# Fitting a nanobody to a DsrE family protein

This site on a bacterial DsrE family protein posed a problem of mixed chemistry. Acidic and basic side chains lay among hydrophobic ones across helices, strand and loops, so a binder had to cover the greasy patches while compensating polar groups for the water they lost. All structures and binding effects below were computed and would need confirming at the bench.

Target sequence: MSHKIAIIILADTDTNEGLGRVVNALAAAGEYNKAGDEVRIVFTGTGTKWPTSLEKADHPAHGLYEAARGLVDGACGFCANAFGQTDAMKKYAIKLLTDSGPFMSYRQYTESGYQILIF

Starting nanobody: QVQLQESGGGLVQPGGSLRLSCAASGFTVDDYSMSWVRQAPGEGREWVSFIGADSDYIYYADSVKGRFTIARDNVKNTLYLLMDSLKSDDTAVYYCAKSAKNRGAGAADYWGQGTQVTVSS

Predicted complex (target, then binder):
């Protein structure tokens, strides 16, 4: 029986804690994916700032991100706009999610049977 | 009804080339993020490449950059993967996947049955 996991990345880019959180989120995504589970990654809040950093080849988590890139579902539309990330989302083909008004929908994932993990 | 049918796989020697095709019906390939995803026995799924909806953004996994090319033919409603300089590590079943509308590649809602690529010396 496979699991369904939605990994939500909120942590900011400005701290060691934020780096630790995004690394753990990407490592967890890799673990679930290797086990044959359904995994989706969403960037929201200040987490919408991560793709710009992670796309850089010299970022320490770049390899983890590249391995997880196909698991990215999108980014919260409201949050990407609030943190000036809409151009970056377009540049990297990360869809802006607005399933709950201007926001991404958490409930859509739980209604679909996903367990939500927040980093 | 949405259908995806992959073809073009086969046995090839290292350094060889293959072209995979994914014929789509029931939707227009230009309207969705379309992906090639591969899986070897005992491994997780690897998004090899995807092409964004209505966009010229193309993603390639680091393991295939410079060797593989994704292309979309809107007239034939077909997705292609041109594979050059094949290595044994490329051995896998290759799936075509269609995203849900207005979602990225991670939100694949339809998958083909897959086509086997085997690279052996």
């Amino acid at each position: 029986m496979s699991h369904k996991i939605a990994i939500i990345i909120l942590a900011d880019t400005d701290t060691n804690e934020g780096l630790g959180r995004v690394v753990n989120a990407l490592a967890a995504a890799g673990e679930y994916n290797k086990a044959g589970d359904e995994v989706r990654i969403v960037f929201t809040g200040t987490g919408t700032k991560w793709p710009t950093s992670l796309e850089k080849a010299d970022h320490p988590a770049h390899g983890l991100y590249e391995a997880a890139r196909g698991l990215v579902d999108g980014a919260c539309g409201f949050c990407a706009n609030a943190f000036g990330q809409t151009d970056a989302m377009k540049k990297y083909a990360i869809k802006l999610l607005t399933d709950s008004g201007p926001f991404m929908s958490y409930r859509q994932y739980t209604e679909s049977g996903y367990q939500i993990l927040i980093f | 009804q949405v259908q995806l049918q992959e073809s073009g796989g086969g046995l090839v020697q290292p350094g060889g080339s293959l072209r995979l095709s994914c014929a789509a019906s029931g939707f227009t390939v230009d309207d969705y993020s379309m992906s090639w995803v591969r899986q070897a026995p005992g491994e997780g799924r690897e998004w090899v490449s995807f092409i964004g909806a209505d966009s010229d953004y193309i993603y390639y996994a680091d393991s295939v950059k410079g060797r593989f090319t994704i292309a979309r033919d809107n007239v034939k409603n077909t997705l292609y993967l041109l594979m050059d300089s094949l290595k044994s590590d490329d051995t896998a079943v290759y799936y075509c996947a269609k995203s849900a509308k207005n979602r990225g590649a991670g939100a694949a809602d339809y998958w083909g049955q897959g086509t086997q690529v085997t690279v052996s010396s």

Numbering runs sequentially along each chain, not by an antibody scheme. At the start, the binder's framework Trp47 rested on target Gly70 and Leu71, CDR2 lay against target Arg69, Tyr92 and Ala93, and CDR3 made backbone hydrogen bonds with target Gly70, Val72 and Asp73. Each step made replacements in the binder and was compared with the working design, the best sequence up to then.

## 1. Tyr59Asn and Arg103Trp

Together, Tyr59Asn and Arg103Trp rendered the binder far less potent in prediction than the starting design. Binder Tyr59 had hydrogen-bonded to the backbone of target Glu66 and leaned on target Arg69. Binder Arg103 had engaged the target through a salt bridge to Asp99, a hydrogen bond to Gln108 and packing against Leu97. The variant gave no reliable pose and was dropped, with neither replacement separately to blame.

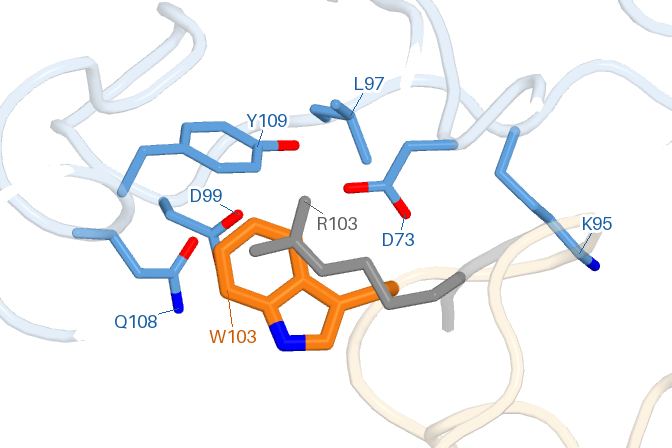
Arg103Trp laid onto the earlier pose, with the old side chain gray, the new one orange, and target residues including Leu97, Asp99 and Gln108 blue. In every panel, a dashed line is a polar contact in that particular model; the text follows the consensus of the predictions, so the two can differ.

## 2. Ala53Glu and Tyr57Gly

A quick read on Ala53Glu with Tyr57Gly: the pair seemed to help predicted binding. In CDR2, Ala53 had only grazed target Lys95, whereas Glu53 formed a salt bridge with it. Gly57 gave up the tyrosine's packing on target Tyr92 and Ala93. Elsewhere, binder Asp62 gained a hydrogen bond to target His62, and binder Ala105 settled against target Gly70. The new charge pair plausibly contributed, though the replacements were not separated. Both entered the working design.

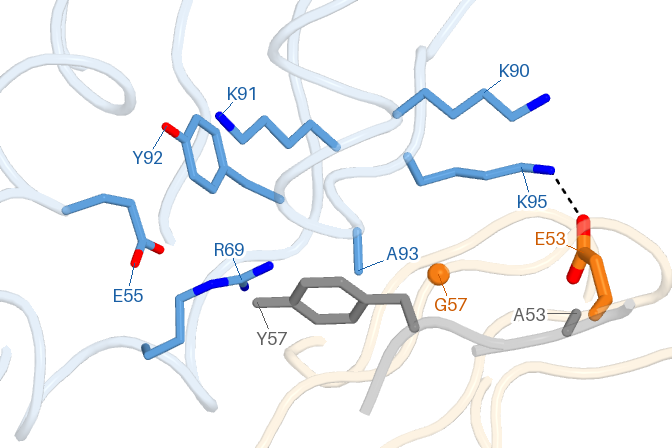
Ala53Glu and Tyr57Gly, with target Arg69, Tyr92, Ala93 and Lys95.

## 3. Arg103Asn

Once Arg103Asn was swapped in, the binder was predicted to hold the target far more loosely. Asparagine, short and neutral, probably could neither lie along target Leu97 as arginine had nor replace its salt bridge to target Asp99. No dependable pose was available to check this, and Arg103 stayed.

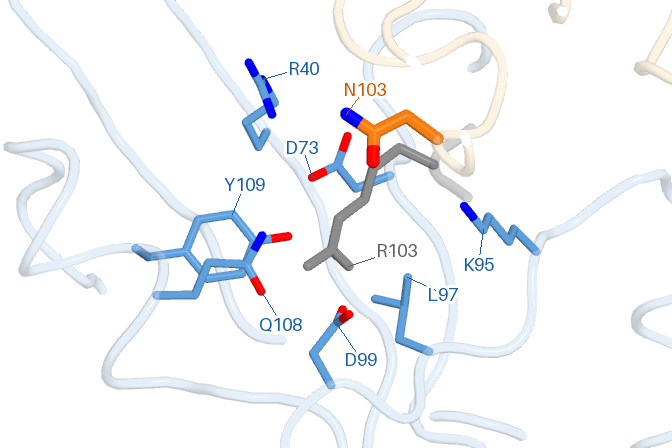
Arg103Asn, with target Asp73, Leu97, Asp99 and Gln108.

## 4. Ile58Gln

Here Ile58Gln lowered predicted binding. Both side chains at this CDR2 position merely brushed target Ala93, so the contacts did not explain the loss. The working design kept Ile58.

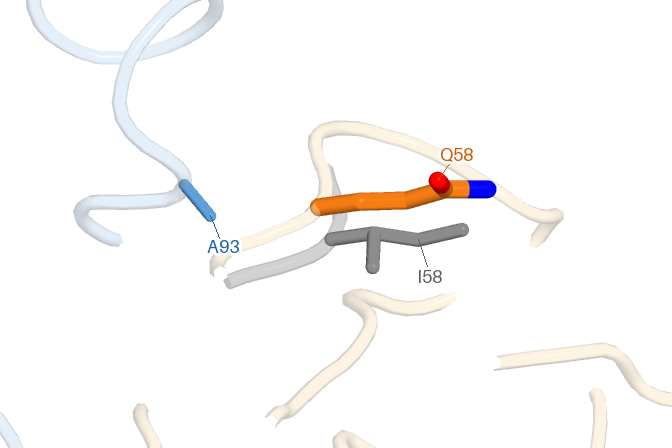
Ile58Gln, with target Ala93.

## 5. Arg103Tyr

Once Arg103Tyr was in the sequence, computed affinity was much lower. Tyrosine can pack and hydrogen-bond, but it offered no positive charge to target Asp99, a likely reason for the drop. The variant could not be placed with confidence and was set aside.

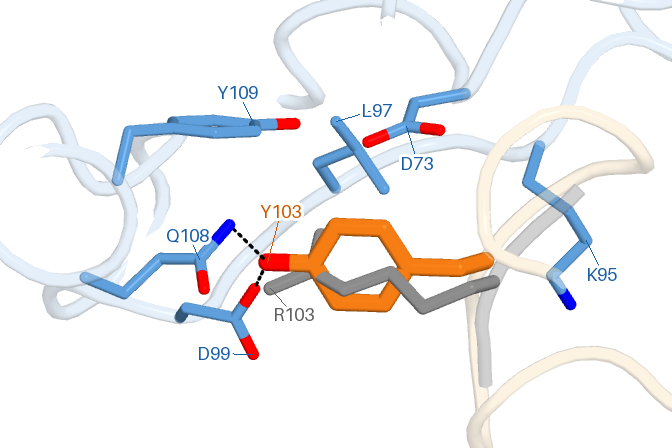
Arg103Tyr, with target Leu97, Asp99 and Gln108.

## 6. Ala107Gly

Ala107Gly was predicted to make the binder more potent than the working design. In CDR3, Ala107 had scarcely reached target Arg40 and Asp73. Gly107 hydrogen-bonded through its backbone to that aspartate, and the backbone of binder Ala108 gained a bond to target Arg40. Losing the methyl group may have freed the loop to turn its backbone toward these charged groups. Gly107 was carried forward.

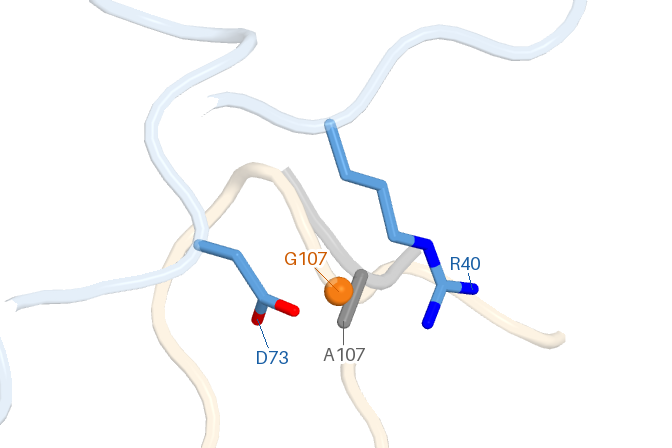
Ala107Gly, with target Arg40 and Asp73.

## 7. Arg103Tyr

The short version for Arg103Tyr, now alongside Gly107: it seemed to hurt modelled binding badly. In this working design, binder Arg103 formed salt bridges with target Asp73 and Asp99, lay against target Leu97 and hydrogen-bonded to target Tyr109. A neutral ring presumably suited that acidic spot poorly. No trustworthy pose emerged, and arginine remained.

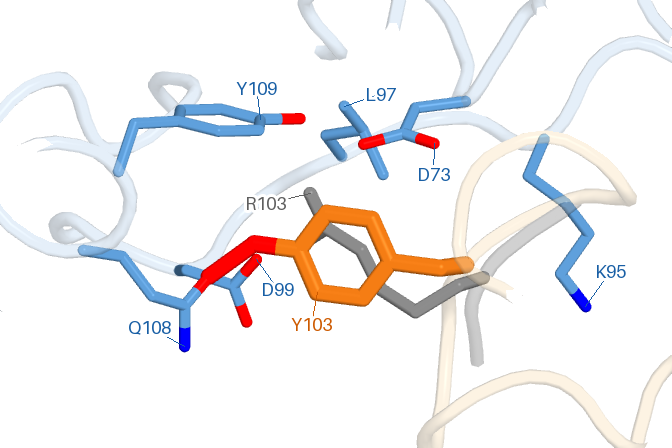
Arg103Tyr, with target Asp73, Leu97, Asp99 and Tyr109.

## 8. Arg103Ser and Gly106Lys

With Arg103Ser and Gly106Lys in place, the binder was expected to bind far more loosely. Serine removed the charge facing the target's aspartates. Binder Gly106 had used its backbone to bond with target Arg40 and with the backbone of target Gly70 and Val72, a close approach that lysine might obstruct. The pose was uncertain and the effects inseparable, and neither replacement was kept.

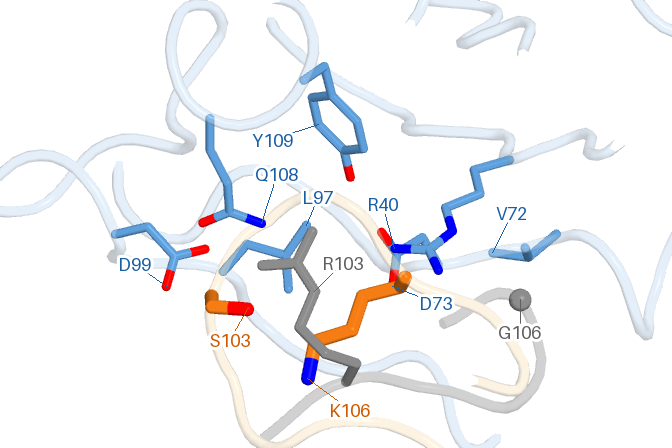
Arg103Ser and Gly106Lys laid onto the earlier pose, with target Arg40, Val72, Asp73 and Asp99.

## 9. Ala105Pro

Here Ala105Pro raised predicted binding. Proline sat against target Gly70 just as alanine had, while binder Asn102 gained a hydrogen bond to the backbone of target Leu96. Because its ring restricts backbone rotation, proline may have held this glycine-rich stretch of CDR3 nearer its bound shape. Pro105 joined the working design.

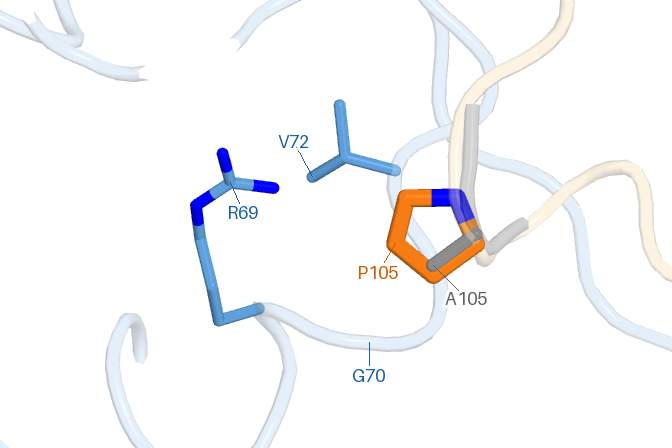
Ala105Pro, with target Arg69, Gly70 and Val72.

## 10. Arg103Tyr

Once Arg103Tyr was in the Pro105 sequence, predicted affinity was lower. This time the ring found a place against target Asp73, Leu97 and Asp99, with hydrogen bonds to target Asp99 and Gln108. However, the arginine's salt bridges were gone, as were the bonds from binder Asn102 to target Leu96 and binder Ala108 to target Arg40. Neutral contacts apparently did not make up the difference, so Arg103 stayed.

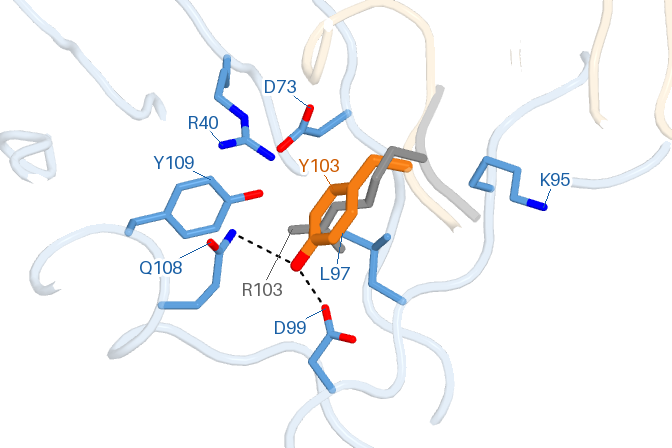
Arg103Tyr, with target Arg40, Asp73, Leu97, Asp99 and Gln108.

## 11. Arg103Gln and Gly106Val

Arg103Gln with Gly106Val left the binder far less potent in prediction than the working design. Glutamine retained hydrogen-bonding groups but no charge for target Asp73 and Asp99. Valine added a branched side chain where the binder's backbone had met target Gly70 and Val72. Either could have done the damage, and the variant, lacking a reliable pose, was dropped.

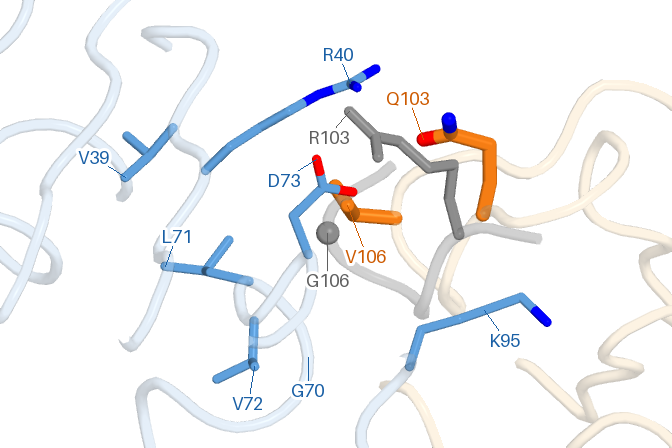
Arg103Gln and Gly106Val, with target Arg40, Gly70, Val72 and Asp73.

## 12. Pro105Trp

In brief, Pro105Trp seemed to hurt computed binding severely. The compact proline had fitted against target Gly70, whereas the tryptophan variant had no convincing placement. The indole may have been too bulky, and the loop also lost proline's restraint. Pro105 was retained.

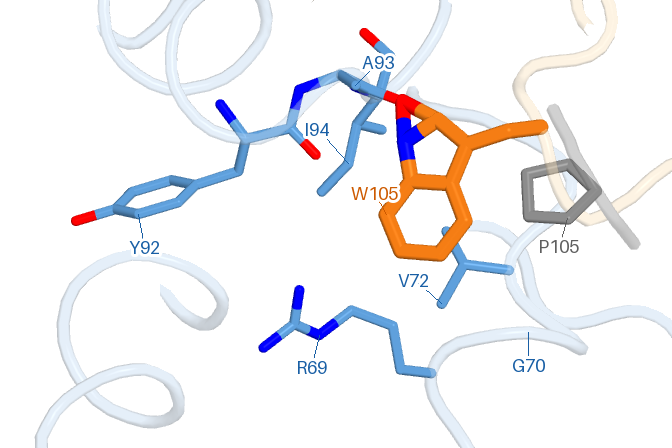
Pro105Trp, with target Arg69, Gly70, Val72 and Tyr92.

## 13. Arg103Phe and Pro105Ala

Once Arg103Phe and Pro105Ala were introduced, the modelled binder held on far more loosely. Phenylalanine offered neither charge nor side-chain hydrogen bonds to target Asp73 and Asp99, while alanine reversed step 9 beside target Gly70. Both probably cost something, though the pose was too uncertain to show how. Neither was carried forward.

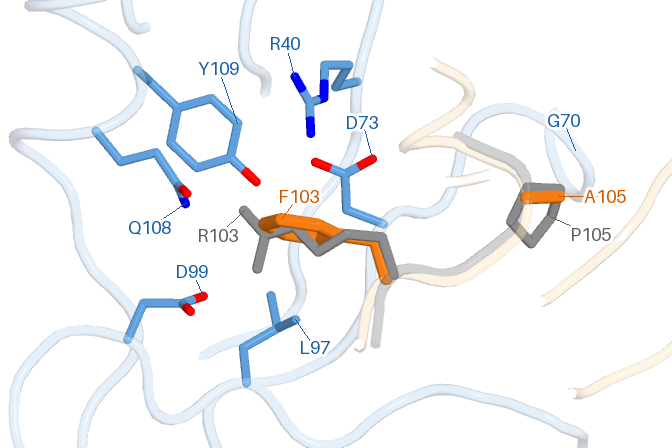
Arg103Phe and Pro105Ala, with target Gly70, Asp73, Leu97 and Asp99.

## 14. Glu53Asp and Gly104Arg

Here Glu53Asp with Gly104Arg sharply lowered predicted binding. Binder Asp53 preserved the salt bridge to target Lys95. Binder Arg104 kept the backbone bond to target Asp73 but pressed against target Ala93 and Lys95, bringing positive charges together. Binder Asn102 and Ala108 lost their bonds to target Leu96 and Arg40, respectively. Repulsion and a displaced CDR3 would fit, although the shorter acid could also have mattered. The working design was unchanged.

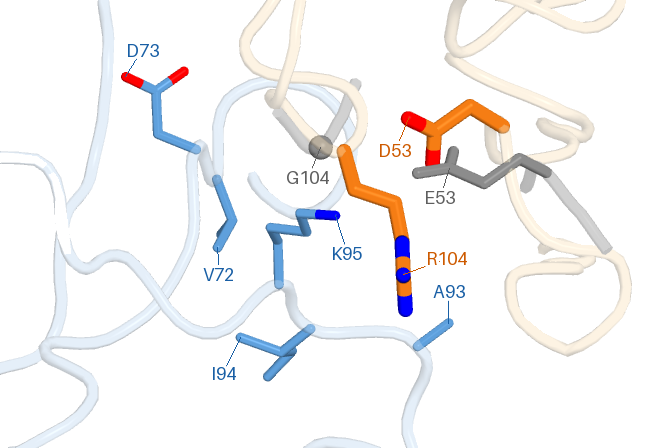
Glu53Asp and Gly104Arg, with target Asp73, Ala93 and Lys95.

## 15. Gly106Val

With Gly106Val alone in the sequence, expected affinity was far lower. No credible pose remained, even with binder Arg103 intact. Glycine's small size and backbone freedom probably enabled its hydrogen bonds to target Arg40, Gly70 and Val72, and valine offered neither property. Gly106 stayed.

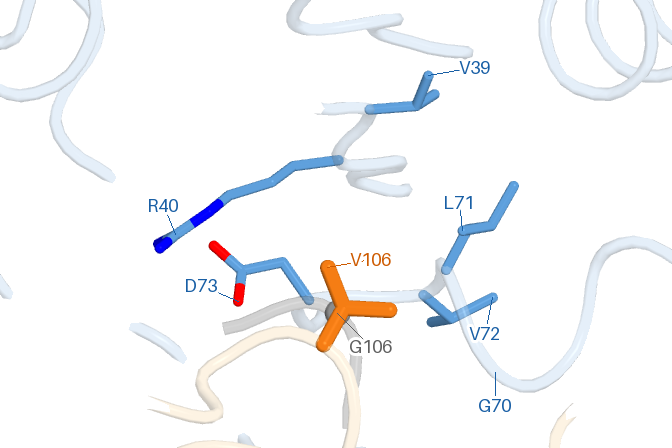
Gly106Val, with target Arg40, Gly70, Leu71 and Val72.

## 16. Asn102Trp

Asn102Trp was predicted to render the binder much less potent than the working design. Asparagine had hydrogen-bonded to the backbone of target Leu96, whereas tryptophan only skimmed target Lys95 and Leu97. The replacement apparently traded a specific polar bond for very little packing, and it was not kept.

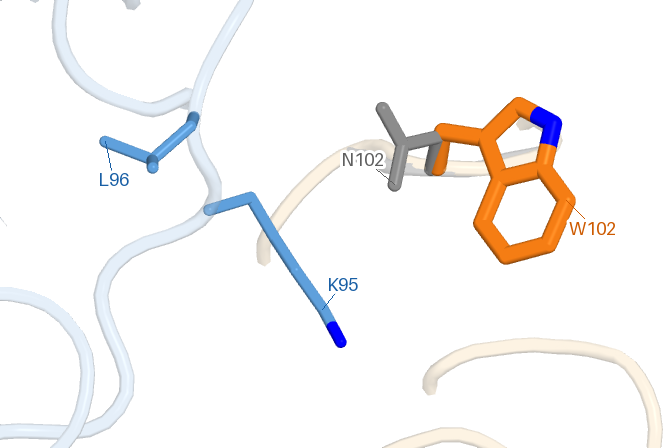
Asn102Trp, with target Lys95 and Leu96.

## 17. Gly104Asn and Gly106Tyr

A quick read on Gly104Asn with Gly106Tyr: the pair seemed to hurt predicted binding greatly. The glycines had paired backbone to backbone with the target, Gly104 with Asp73 and Gly106 with Gly70 and Val72. Added side chains may have prevented that approach, but there was no reliable pose and the blame could not be divided. Both glycines remained.

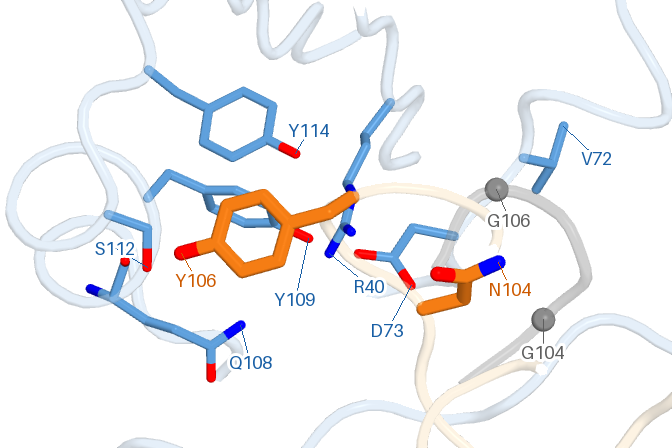
Gly104Asn and Gly106Tyr laid onto the earlier pose, with target Arg40, Val72, Asp73 and Tyr109.

## The best design and what the predictions favored

The best of the series was the working design from step 9, carrying Ala53Glu, Tyr57Gly, Ala105Pro and Ala107Gly. It ranked far above the start, with a confidently predicted interface.

Final nanobody: QVQLQESGGGLVQPGGSLRLSCAASGFTVDDYSMSWVRQAPGEGREWVSFIGEDSDGIYYADSVKGRFTIARDNVKNTLYLLMDSLKSDDTAVYYCAKSAKNRGPGGADYWGQGTQVTVSS

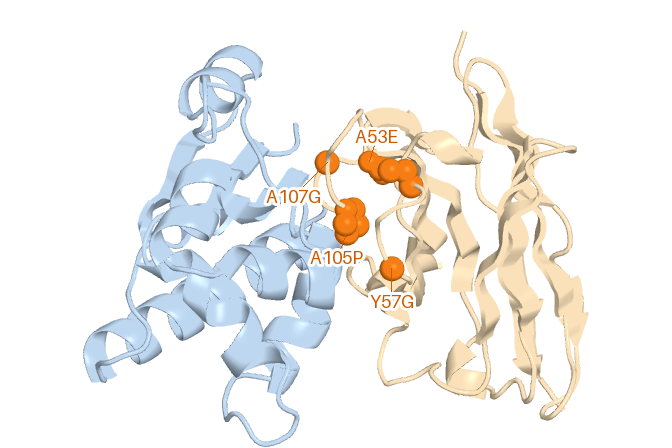
The final complex, with the target pale blue, the binder pale orange and side chains differing from the start as orange spheres.

The predictions favored a CDR3 that laid its backbone against target Arg40, Gly70, Val72 and Asp73, with glycines at binder positions 104, 106 and 107 and a compact proline at 105. They also favored binder Asn102 for the backbone of target Leu96, and a long, positive Arg103 for target Asp73 and Asp99.

Around that loop, the preferred design offered acidic Glu53 and Asp56 to target Lys95, with Glu53 supported only in combination with Gly57. Aromatic binder residues supplied packing, Trp47 on target Gly70 and Leu71, and Phe50 and Tyr59 on target Arg69, though none was tested alone.

On these predictions, the things to avoid in the binder were a neutral residue at 103, bulk at 102, 105 or 106, and glutamine at 58. Side chains at 104, particularly a positive one near target Lys95, also looked unfavorable, but were seen only in paired replacements.